Scientist: The target is a DUF4192 family protein from Tessaracoccus antarcticus, possibly just one domain of it: MLLSRHVACDDQPGSDPTELALLLQDEELFGEVLAQLSTSSAERLRPRLAAARRVSDDTVAPNVLALLVLACWLDGEGAQQSDCLGQLESLDPCHPLMPLLVAMHHKAAPPGIWDL

The starting design is a 94-residue minibinder: MRRRRILRELLRELRRLIRLIGNPELADILDEVIDEVDEEVDYPEDEIPEETFERIASIIEDLAKIVAKNASSEEARRRYRRIVRRLREARAED

Computed backbone of the complex, before any changes:
């Protein structure tokens, strides 16, 4: 219920980036945002994840960055994708999504494969 | 080596779940990722440390959620729930 404010459409003006960053530390809520990411949702979610990244310290940032890498890939923001992946590698090279994020990046996988 | 056995069981279930994905390019990428994870489980050590177990378990759970979303079938959801249940059981035992 609380998480839905952050993944819903842009009708809600008050998405708090600090709240989103902290919610993503919960494994279930992280998984919910991961499941919501698609080529259609990334346009809305990428800016919210980017705002959350800007307010995150080094212990909070890795989960935000992992989802932001995916959102950038899905939204076609390759420069931001590469930058965020580099930040994640520096902060948490053992992040659970790292094997997937590196594989997608190295293969230059088209984002359309995600939506099937 | 209880942790290694659990992770091998979960990786087998995850591979079965991946076979339900309709897109072969995504399935191939996920199979390659799982092969890399499998190497971490297979390389000999006397025990898998708790932090390593939790990291690999988290990889499995995240991948299973992605796959279940993309397969969108009752069988995929059932297999996903089995993986999650097994992980909860393993974590509760620690």
């Amino acid at each position: 219920m609380l998480l839905s404010r952050h993944v819903a459409c842009d009708d809600q003006p008050g998405s708090d980036p600090t709240e989103l960053a902290l919610l993503l530390q919960d494994e279930e809520l992280f998984g919910e945002v991961l499941a919501q990411l698609s080529t259609s949702s990334a346009e809305r979610l990428r800016p919210r994840l980017a705002a959350a990244r800007r307010v995150s310290d080094d212990t909070v940032a890795p989960n935000v960055l992992a989802l932001l890498v995916l959102a950038c890939w899905l939204d076609g923001e390759g420069a931001q994708q590469s930058d965020c992946l580099g930040q994640l590698e520096s902060l948490d090279p053992c992040h659970p999504l790292m094997p997937l994020l590196v594989a997608m990046h190295h293969k230059a996988a088209p984002p359309g494969i995600w939506d099937l | 080596m209880r942790r290694r056995r659990i992770l091998r069981e979960l990786l087998r279930e995850l591979r079965r779940l991946i076979r339900l994905i309709g897109n072969p390019e995504l399935a191939d990428i996920l199979d390659e990722v799982i092969d890399e994870v499998d190497e971490e489980v297979d390389y000999p050590e006397d025990e898998i440390p708790e932090e390593t177990f939790e990291r690999i378990a988290s990889i499995i759970e995240d991948l299973a959620k992605i796959v279940a979303k993309n397969a969108s079938s009752e069988e995929a959801r059932r297999r996903y729930r089995r993986i999650v249940r097994r992980l909860r059981e393993a974590r509760a035992e620690d």

Where does it sit?

Colleague: Its second and third helices cover a largely nonpolar patch including the target's Leu34, Pro96, Leu97, Leu100, Ile113 and Trp114, flanked by Glu27 and Lys107. Every structure, and every gain, loss or tie we discuss, is computed rather than measured.

Scientist: Each step edits the working design, our best binder so far. Does glutamate 32 to glutamine make it stick better?

Colleague: No, predicted binding stays roughly where it was. On helix 2, a salt bridge to the target's Lys107 becomes a hydrogen bond, so a neutral polar partner seems sufficient. We keep Glu32.

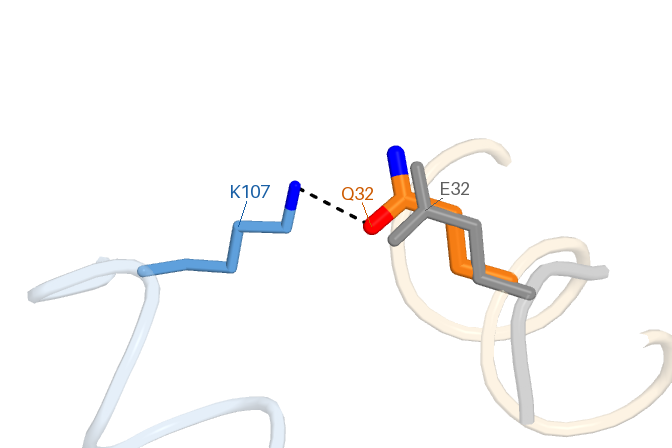
Glutamate 32 to glutamine beside the target's Lys107, with the old side chain gray, the new one orange and target residues blue. The close-ups each come from a single predicted structure, whose polar contacts are dashed; the description keeps to bonds found in a majority of the models.

Scientist: If we make asparagine 23 to glycine, isoleucine 29 to alanine, serine 58 to alanine and arginine 91 to leucine, do we lose affinity?

Colleague: Yes, predicted affinity falls sharply, and no reliable placement emerges. The first three had touched the target's Ile113, Lys107 and Pro96, respectively. Trimming them may remove support, but the blame can't be divided.

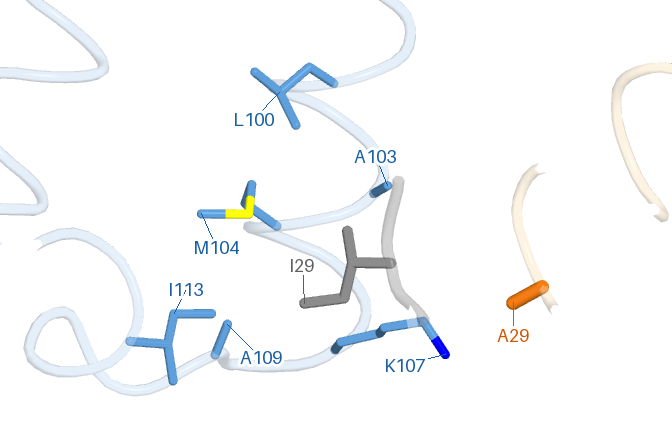
Isoleucine 29 to alanine, overlaid on the earlier pose, near the target's Ala103, Met104 and Lys107.

Scientist: Does leucine 26 to valine reduce binding?

Colleague: Yes, the prediction is weaker. This helix 2 position still meets the target's Ile113, but the binder's Ile29 loses Lys107. The shorter side chain may seat the helix differently.

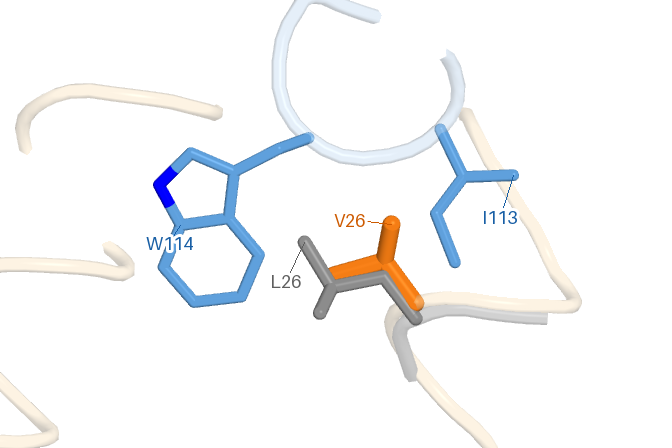
Leucine 26 to valine beside the target's Ile113 and Trp114.

Scientist: Does the leucine 26 to glutamine variant bind less well than the working design?

Colleague: Yes, far less well in the prediction, and its position on the target is uncertain. A polar amide is probably a poor substitute for leucine against the target's oily Ile113.

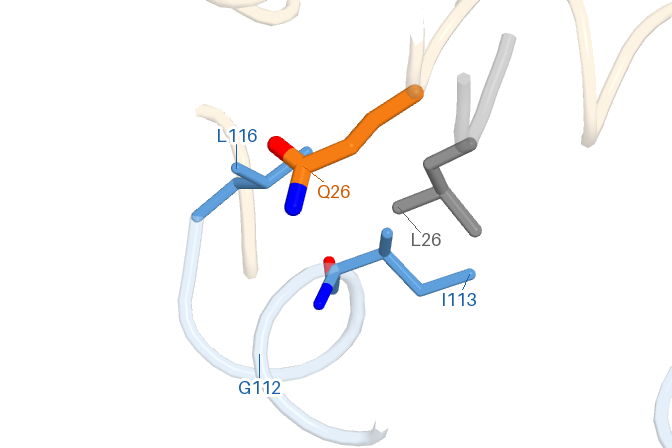
Leucine 26 to glutamine near the target's Ile113 and Leu116.

Scientist: What is the net effect of aspartate 62 to phenylalanine?

Colleague: A predicted gain. On helix 3, Asp62 held a charge against the target's Leu34 and Leu97. The ring keeps those neighbors and adds Glu27, Phe30 and Pro96, plausibly covering nonpolar surface without the cost of burying a carboxylate. Phe62 joins the working design.

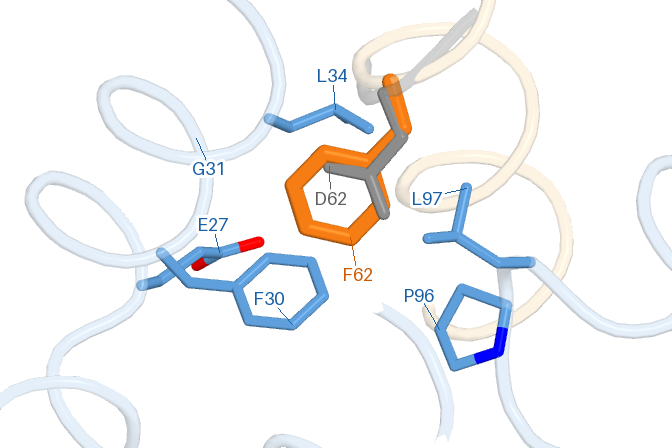
Aspartate 62 to phenylalanine among the target's Phe30, Leu34, Pro96 and Leu97.

Scientist: What happens to affinity with leucine 26 to methionine, isoleucine 29 to glutamine, leucine 30 to valine and glutamate 32 to glutamine?

Colleague: Predicted affinity drops steeply, with no trustworthy arrangement of the complex. Gln32 was tolerated alone, so suspicion falls on the other three, which reshape helix 2's nonpolar face near the target's Leu100 and Ile113.

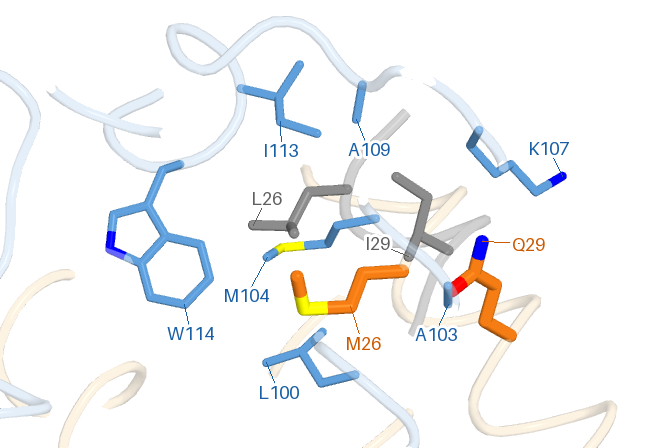
Isoleucine 29 to glutamine and leucine 26 to methionine, overlaid on the earlier pose, near the target's Lys107 and Ile113.

Scientist: Does lysine 65 to isoleucine make the binder stick better?

Colleague: Yes, it improves predicted binding. Lys65 on helix 3 lay against the target's Gly31 and Ala35; isoleucine also reaches Leu34. A branched hydrocarbon likely suits that shallow, nonpolar surface better than a flexible, charged chain. Ile65 carries forward.

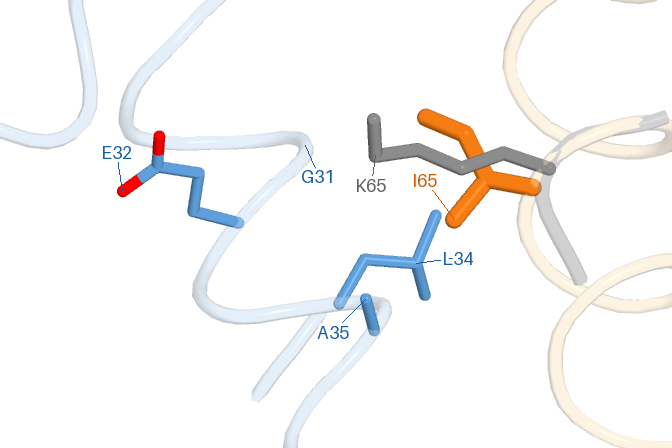
Lysine 65 to isoleucine beside the target's Gly31, Leu34 and Ala35.

Scientist: If we make asparagine 23 to glutamine, do we lose affinity?

Colleague: No, predicted affinity is kept. This loop residue gives up packing and a backbone hydrogen bond with the target's Ile113 and touches Leu116 instead, apparently an even trade. Asn23 stays.

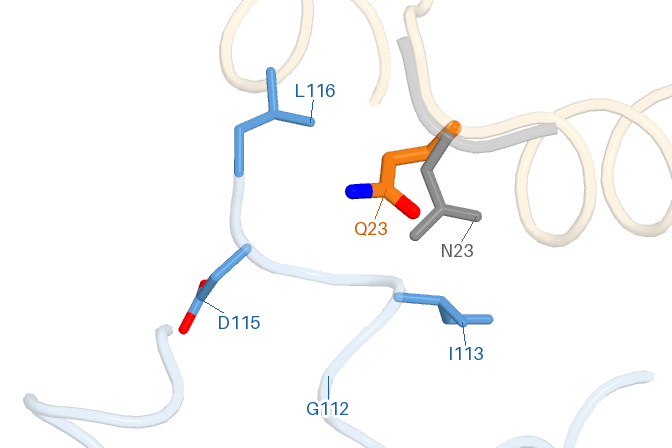
Asparagine 23 to glutamine near the target's Ile113 and Leu116.

Scientist: Do asparagine 23 to serine, isoleucine 65 to phenylalanine, isoleucine 66 to phenylalanine and serine 72 to tryptophan reduce binding?

Colleague: Yes, heavily, in the prediction. The binder's positions 62, 65 and 66 all lose the target's Leu34, and its Lys69 loses a hydrogen bond to the target's Leu37 backbone. The added rings may prop helix 3 away. We keep the isoleucines.

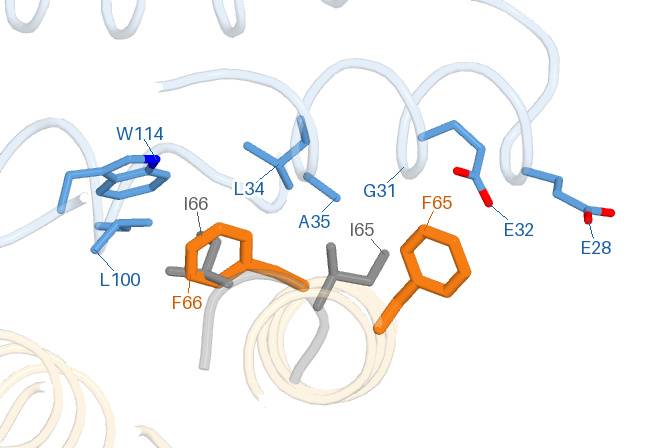
Isoleucines 65 and 66 to phenylalanine near the target's Gly31, Leu34 and Trp114.

Scientist: With glutamate 25 to aspartate, glutamate 32 to tyrosine, isoleucine 66 to leucine and lysine 69 to arginine, does it bind less well?

Colleague: Yes, it is predicted to. Arg69 adds backbone hydrogen bonds and a salt bridge to the target's Asp115. However, Asp25 only grazes the target's Ile113, Tyr32 cannot form the Lys107 salt bridge, and the binder's Leu63 leaves the target's Leu100. Those losses may outweigh the new bonds.

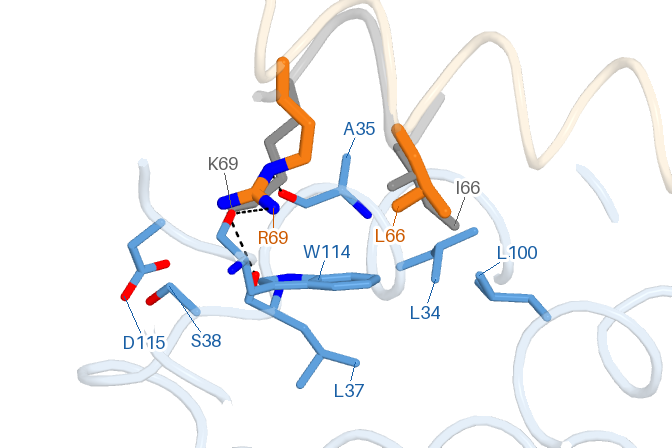
Lysine 69 to arginine and isoleucine 66 to leucine near the target's Leu34, Trp114 and Asp115.

Scientist: What is the net effect of leucine 26 to phenylalanine, phenylalanine 62 to tyrosine, isoleucine 66 to methionine and lysine 69 to phenylalanine?

Colleague: A predicted loss. Tyr62 keeps the same partners, while Phe26 and Met66 add the target's Trp114 and Leu100, respectively. Phe69 forfeits the hydrogen bond to the target's Leu37, which may matter, though no edit is isolated.

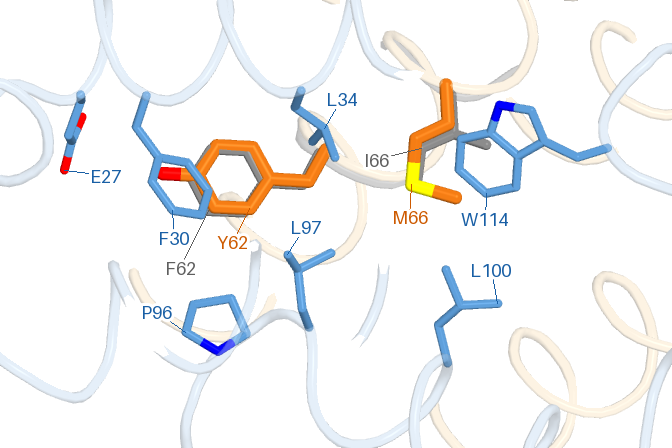
Phenylalanine 62 to tyrosine and isoleucine 66 to methionine near the target's Phe30, Leu34 and Leu100.

Scientist: What happens with glutamate 25 to methionine, arginine 55 to serine, phenylalanine 62 to valine and serine 72 to isoleucine?

Colleague: Predicted affinity holds steady. Val62 loses the target's Phe30 and Leu34, and Ser55 just brushes Cys94, but Met25 spreads from Ile113 onto Ala109 and Pro110. That may compensate, or position 62 may not need a ring. The working design stands.

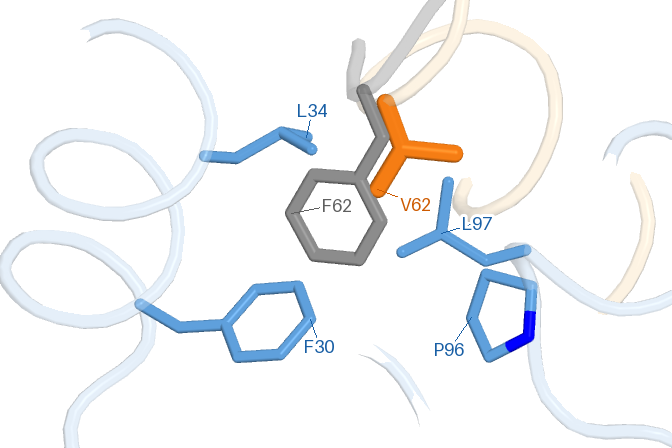
Phenylalanine 62 to valine near the target's Phe30, Leu34, Pro96 and Leu97.

Scientist: Do isoleucine 29 to valine, glutamate 32 to alanine, arginine 55 to proline and isoleucine 65 to valine make it stick better?

Colleague: No, predicted binding is much worse. Ala32 loses the salt bridge to the target's Lys107, and Val65 retains only Ala35. Proline may also distort helix 3, so there are several possible causes.

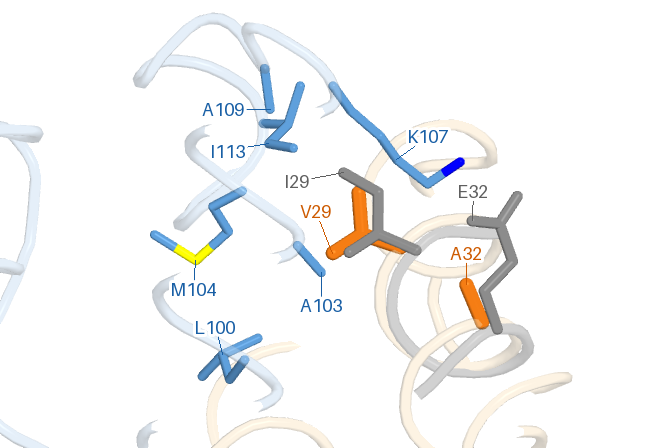
Isoleucine 29 to valine and glutamate 32 to alanine near the target's Lys107.

Scientist: If we make glutamate 25 to serine, glutamate 32 to glutamine, isoleucine 65 to alanine and serine 72 to glutamate, do we lose affinity?

Colleague: Yes, predicted affinity falls a long way. Ala65 no longer holds the target's Gly31, Leu34 or Ala35, and Ser25 scarcely reaches Ile113. Both look too short for their sites.

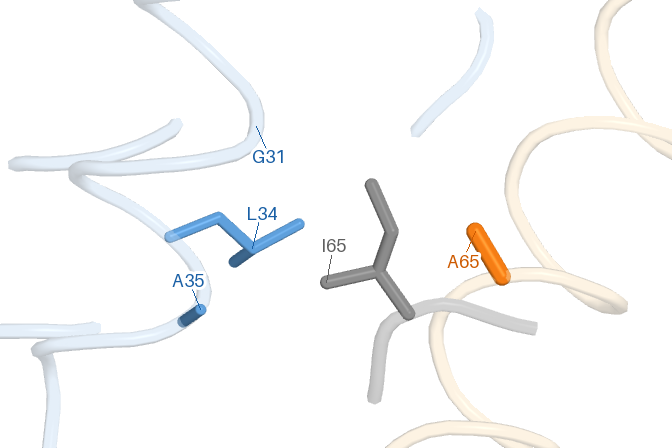
Isoleucine 65 to alanine facing the target's Gly31, Leu34 and Ala35.

Scientist: Do arginine 4 to lysine, isoleucine 65 to lysine, isoleucine 66 to valine and aspartate 94 to serine reduce binding?

Colleague: Yes, the predicted reduction is large. Positions 4 and 94 lie off the interface. Lys65 undoes an earlier gain, and Phe62, Lys65 and Val66 all lose the target's Leu34, again suggesting that packing there matters.

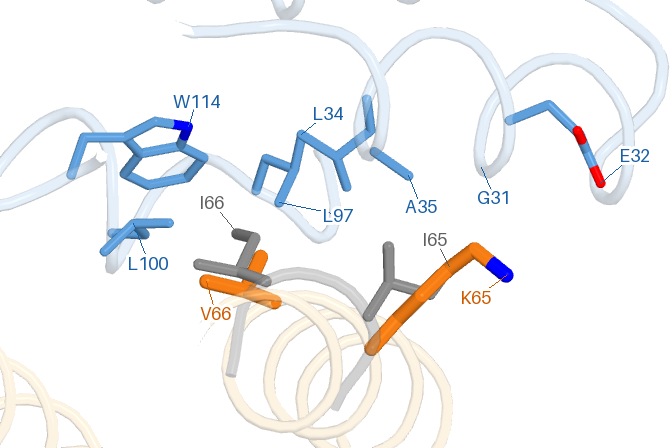
Isoleucine 66 to valine and isoleucine 65 to lysine near the target's Gly31, Leu34 and Trp114.

Scientist: With leucine 26 to tyrosine, isoleucine 59 to valine, isoleucine 66 to tyrosine and lysine 69 to arginine, does it bind less well?

Colleague: Yes, far less well by prediction, and the docking is unreliable. The tyrosines might crowd the target's Ile113, Leu34 and Trp114, where the smaller originals sat, but that remains a guess.

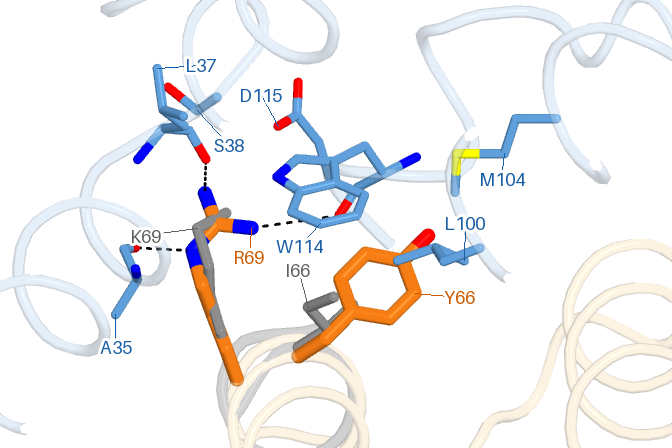
Isoleucine 66 to tyrosine and lysine 69 to arginine near the target's Leu37, Trp114 and Asp115.

Scientist: What is the net effect of isoleucine 29 to glutamate?

Colleague: A large predicted loss, with no dependable binding position. Ile29 rests on the target's Lys107, which might seem to invite an acid. But Ala103, Met104 and Ile113 lie close too, so the spot probably needs hydrocarbon packing.

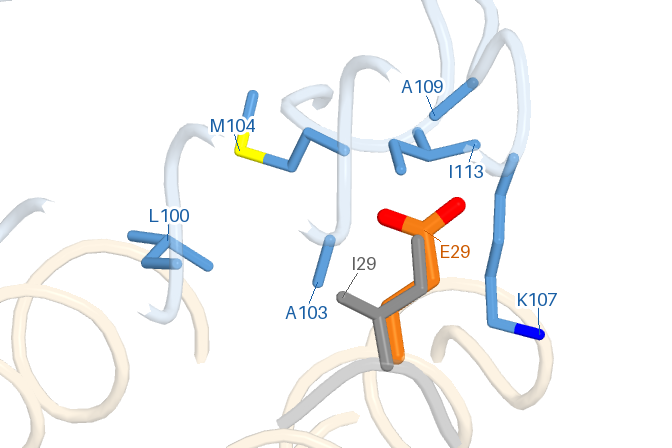
Isoleucine 29 to glutamate, overlaid on the earlier pose, near the target's Met104, Lys107 and Ile113.

Scientist: What happens with arginine 4 to alanine, isoleucine 34 to valine, glutamate 36 to glutamine and aspartate 38 to leucine?

Colleague: Predicted affinity rises, and all four enter the working design. The contacts don't explain it: position 36 skims the target's Pro99 before and after, and the others make no lasting contact. An effect on the binder's own fold or charge is possible.

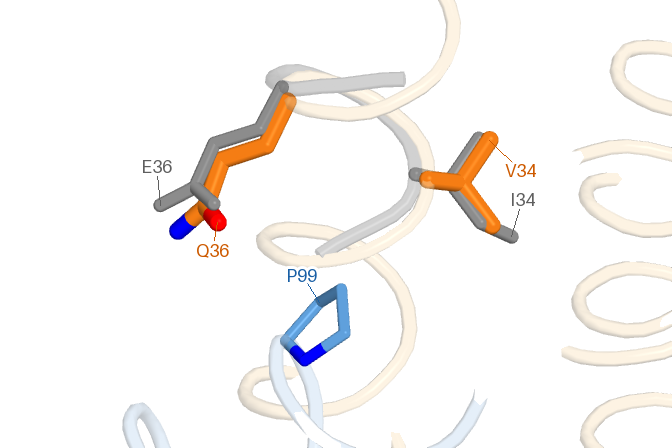
Glutamate 36 to glutamine and isoleucine 34 to valine, shown with the target's Pro99.

Scientist: Does asparagine 70 to histidine make it stick better?

Colleague: No, predicted binding is about the same. Its backbone hydrogen bond moves from the target's Asp115 to Trp114, where the ring also packs, but the binder's Leu63 and Ile65 lose the target's Leu100 and Leu34, respectively. These may cancel. Asn70 stays.

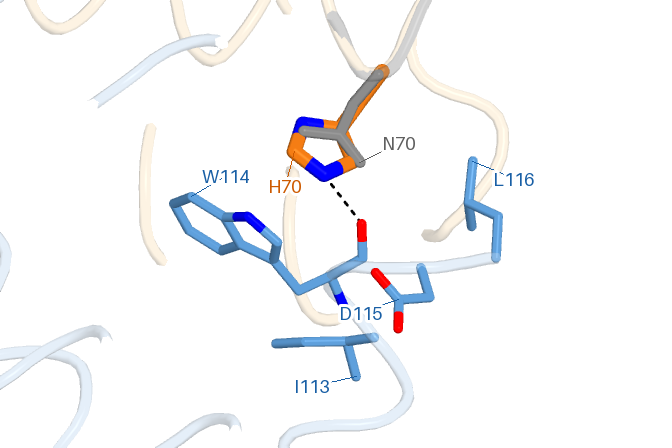
Asparagine 70 to histidine beside the target's Trp114 and Asp115.

Scientist: Which design is best overall?

Colleague: The one carrying Ala4, Val34, Gln36, Leu38, Phe62 and Ile65, with a confidently modelled interface and far better predicted binding than the start: MRRARILRELLRELRRLIRLIGNPELADILDEVVDQVLEEVDYPEDEIPEETFERIASIIEFLAIIVAKNASSEEARRRYRRIVRRLREARAED

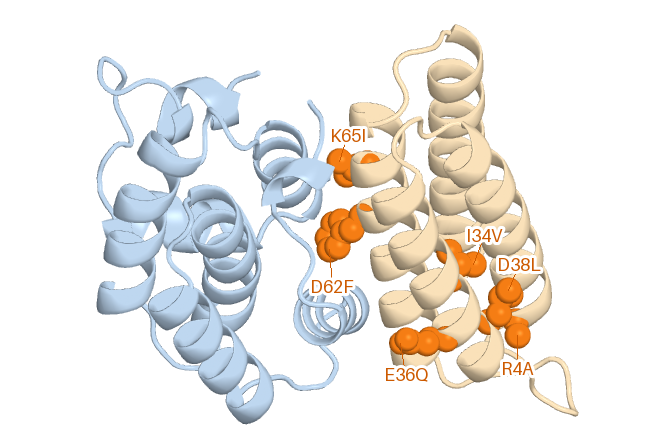
The final complex, with the target pale blue, the binder pale orange and side chains that differ from the start as orange spheres.

Scientist: So what does this target want?

Colleague: The predictions favor close nonpolar packing from both helices. On helix 3, that means an uncharged, hydrophobic residue such as Phe62, with Ile65 and Ile66, surrounding the target's Leu34. On helix 2, it means Leu26 against the target's Ile113 and Ile29 against its Lys107. At the edges, they favor glutamate or glutamine at 32 and a hydrogen-bond donor such as Lys69, while 23 and 70 allow some polar variation.

They disfavor shortening Leu26, making it polar, or putting an acid at 29. Smaller or aromatic residues at 65 and 66 also look worth avoiding, though that evidence comes only from combined edits.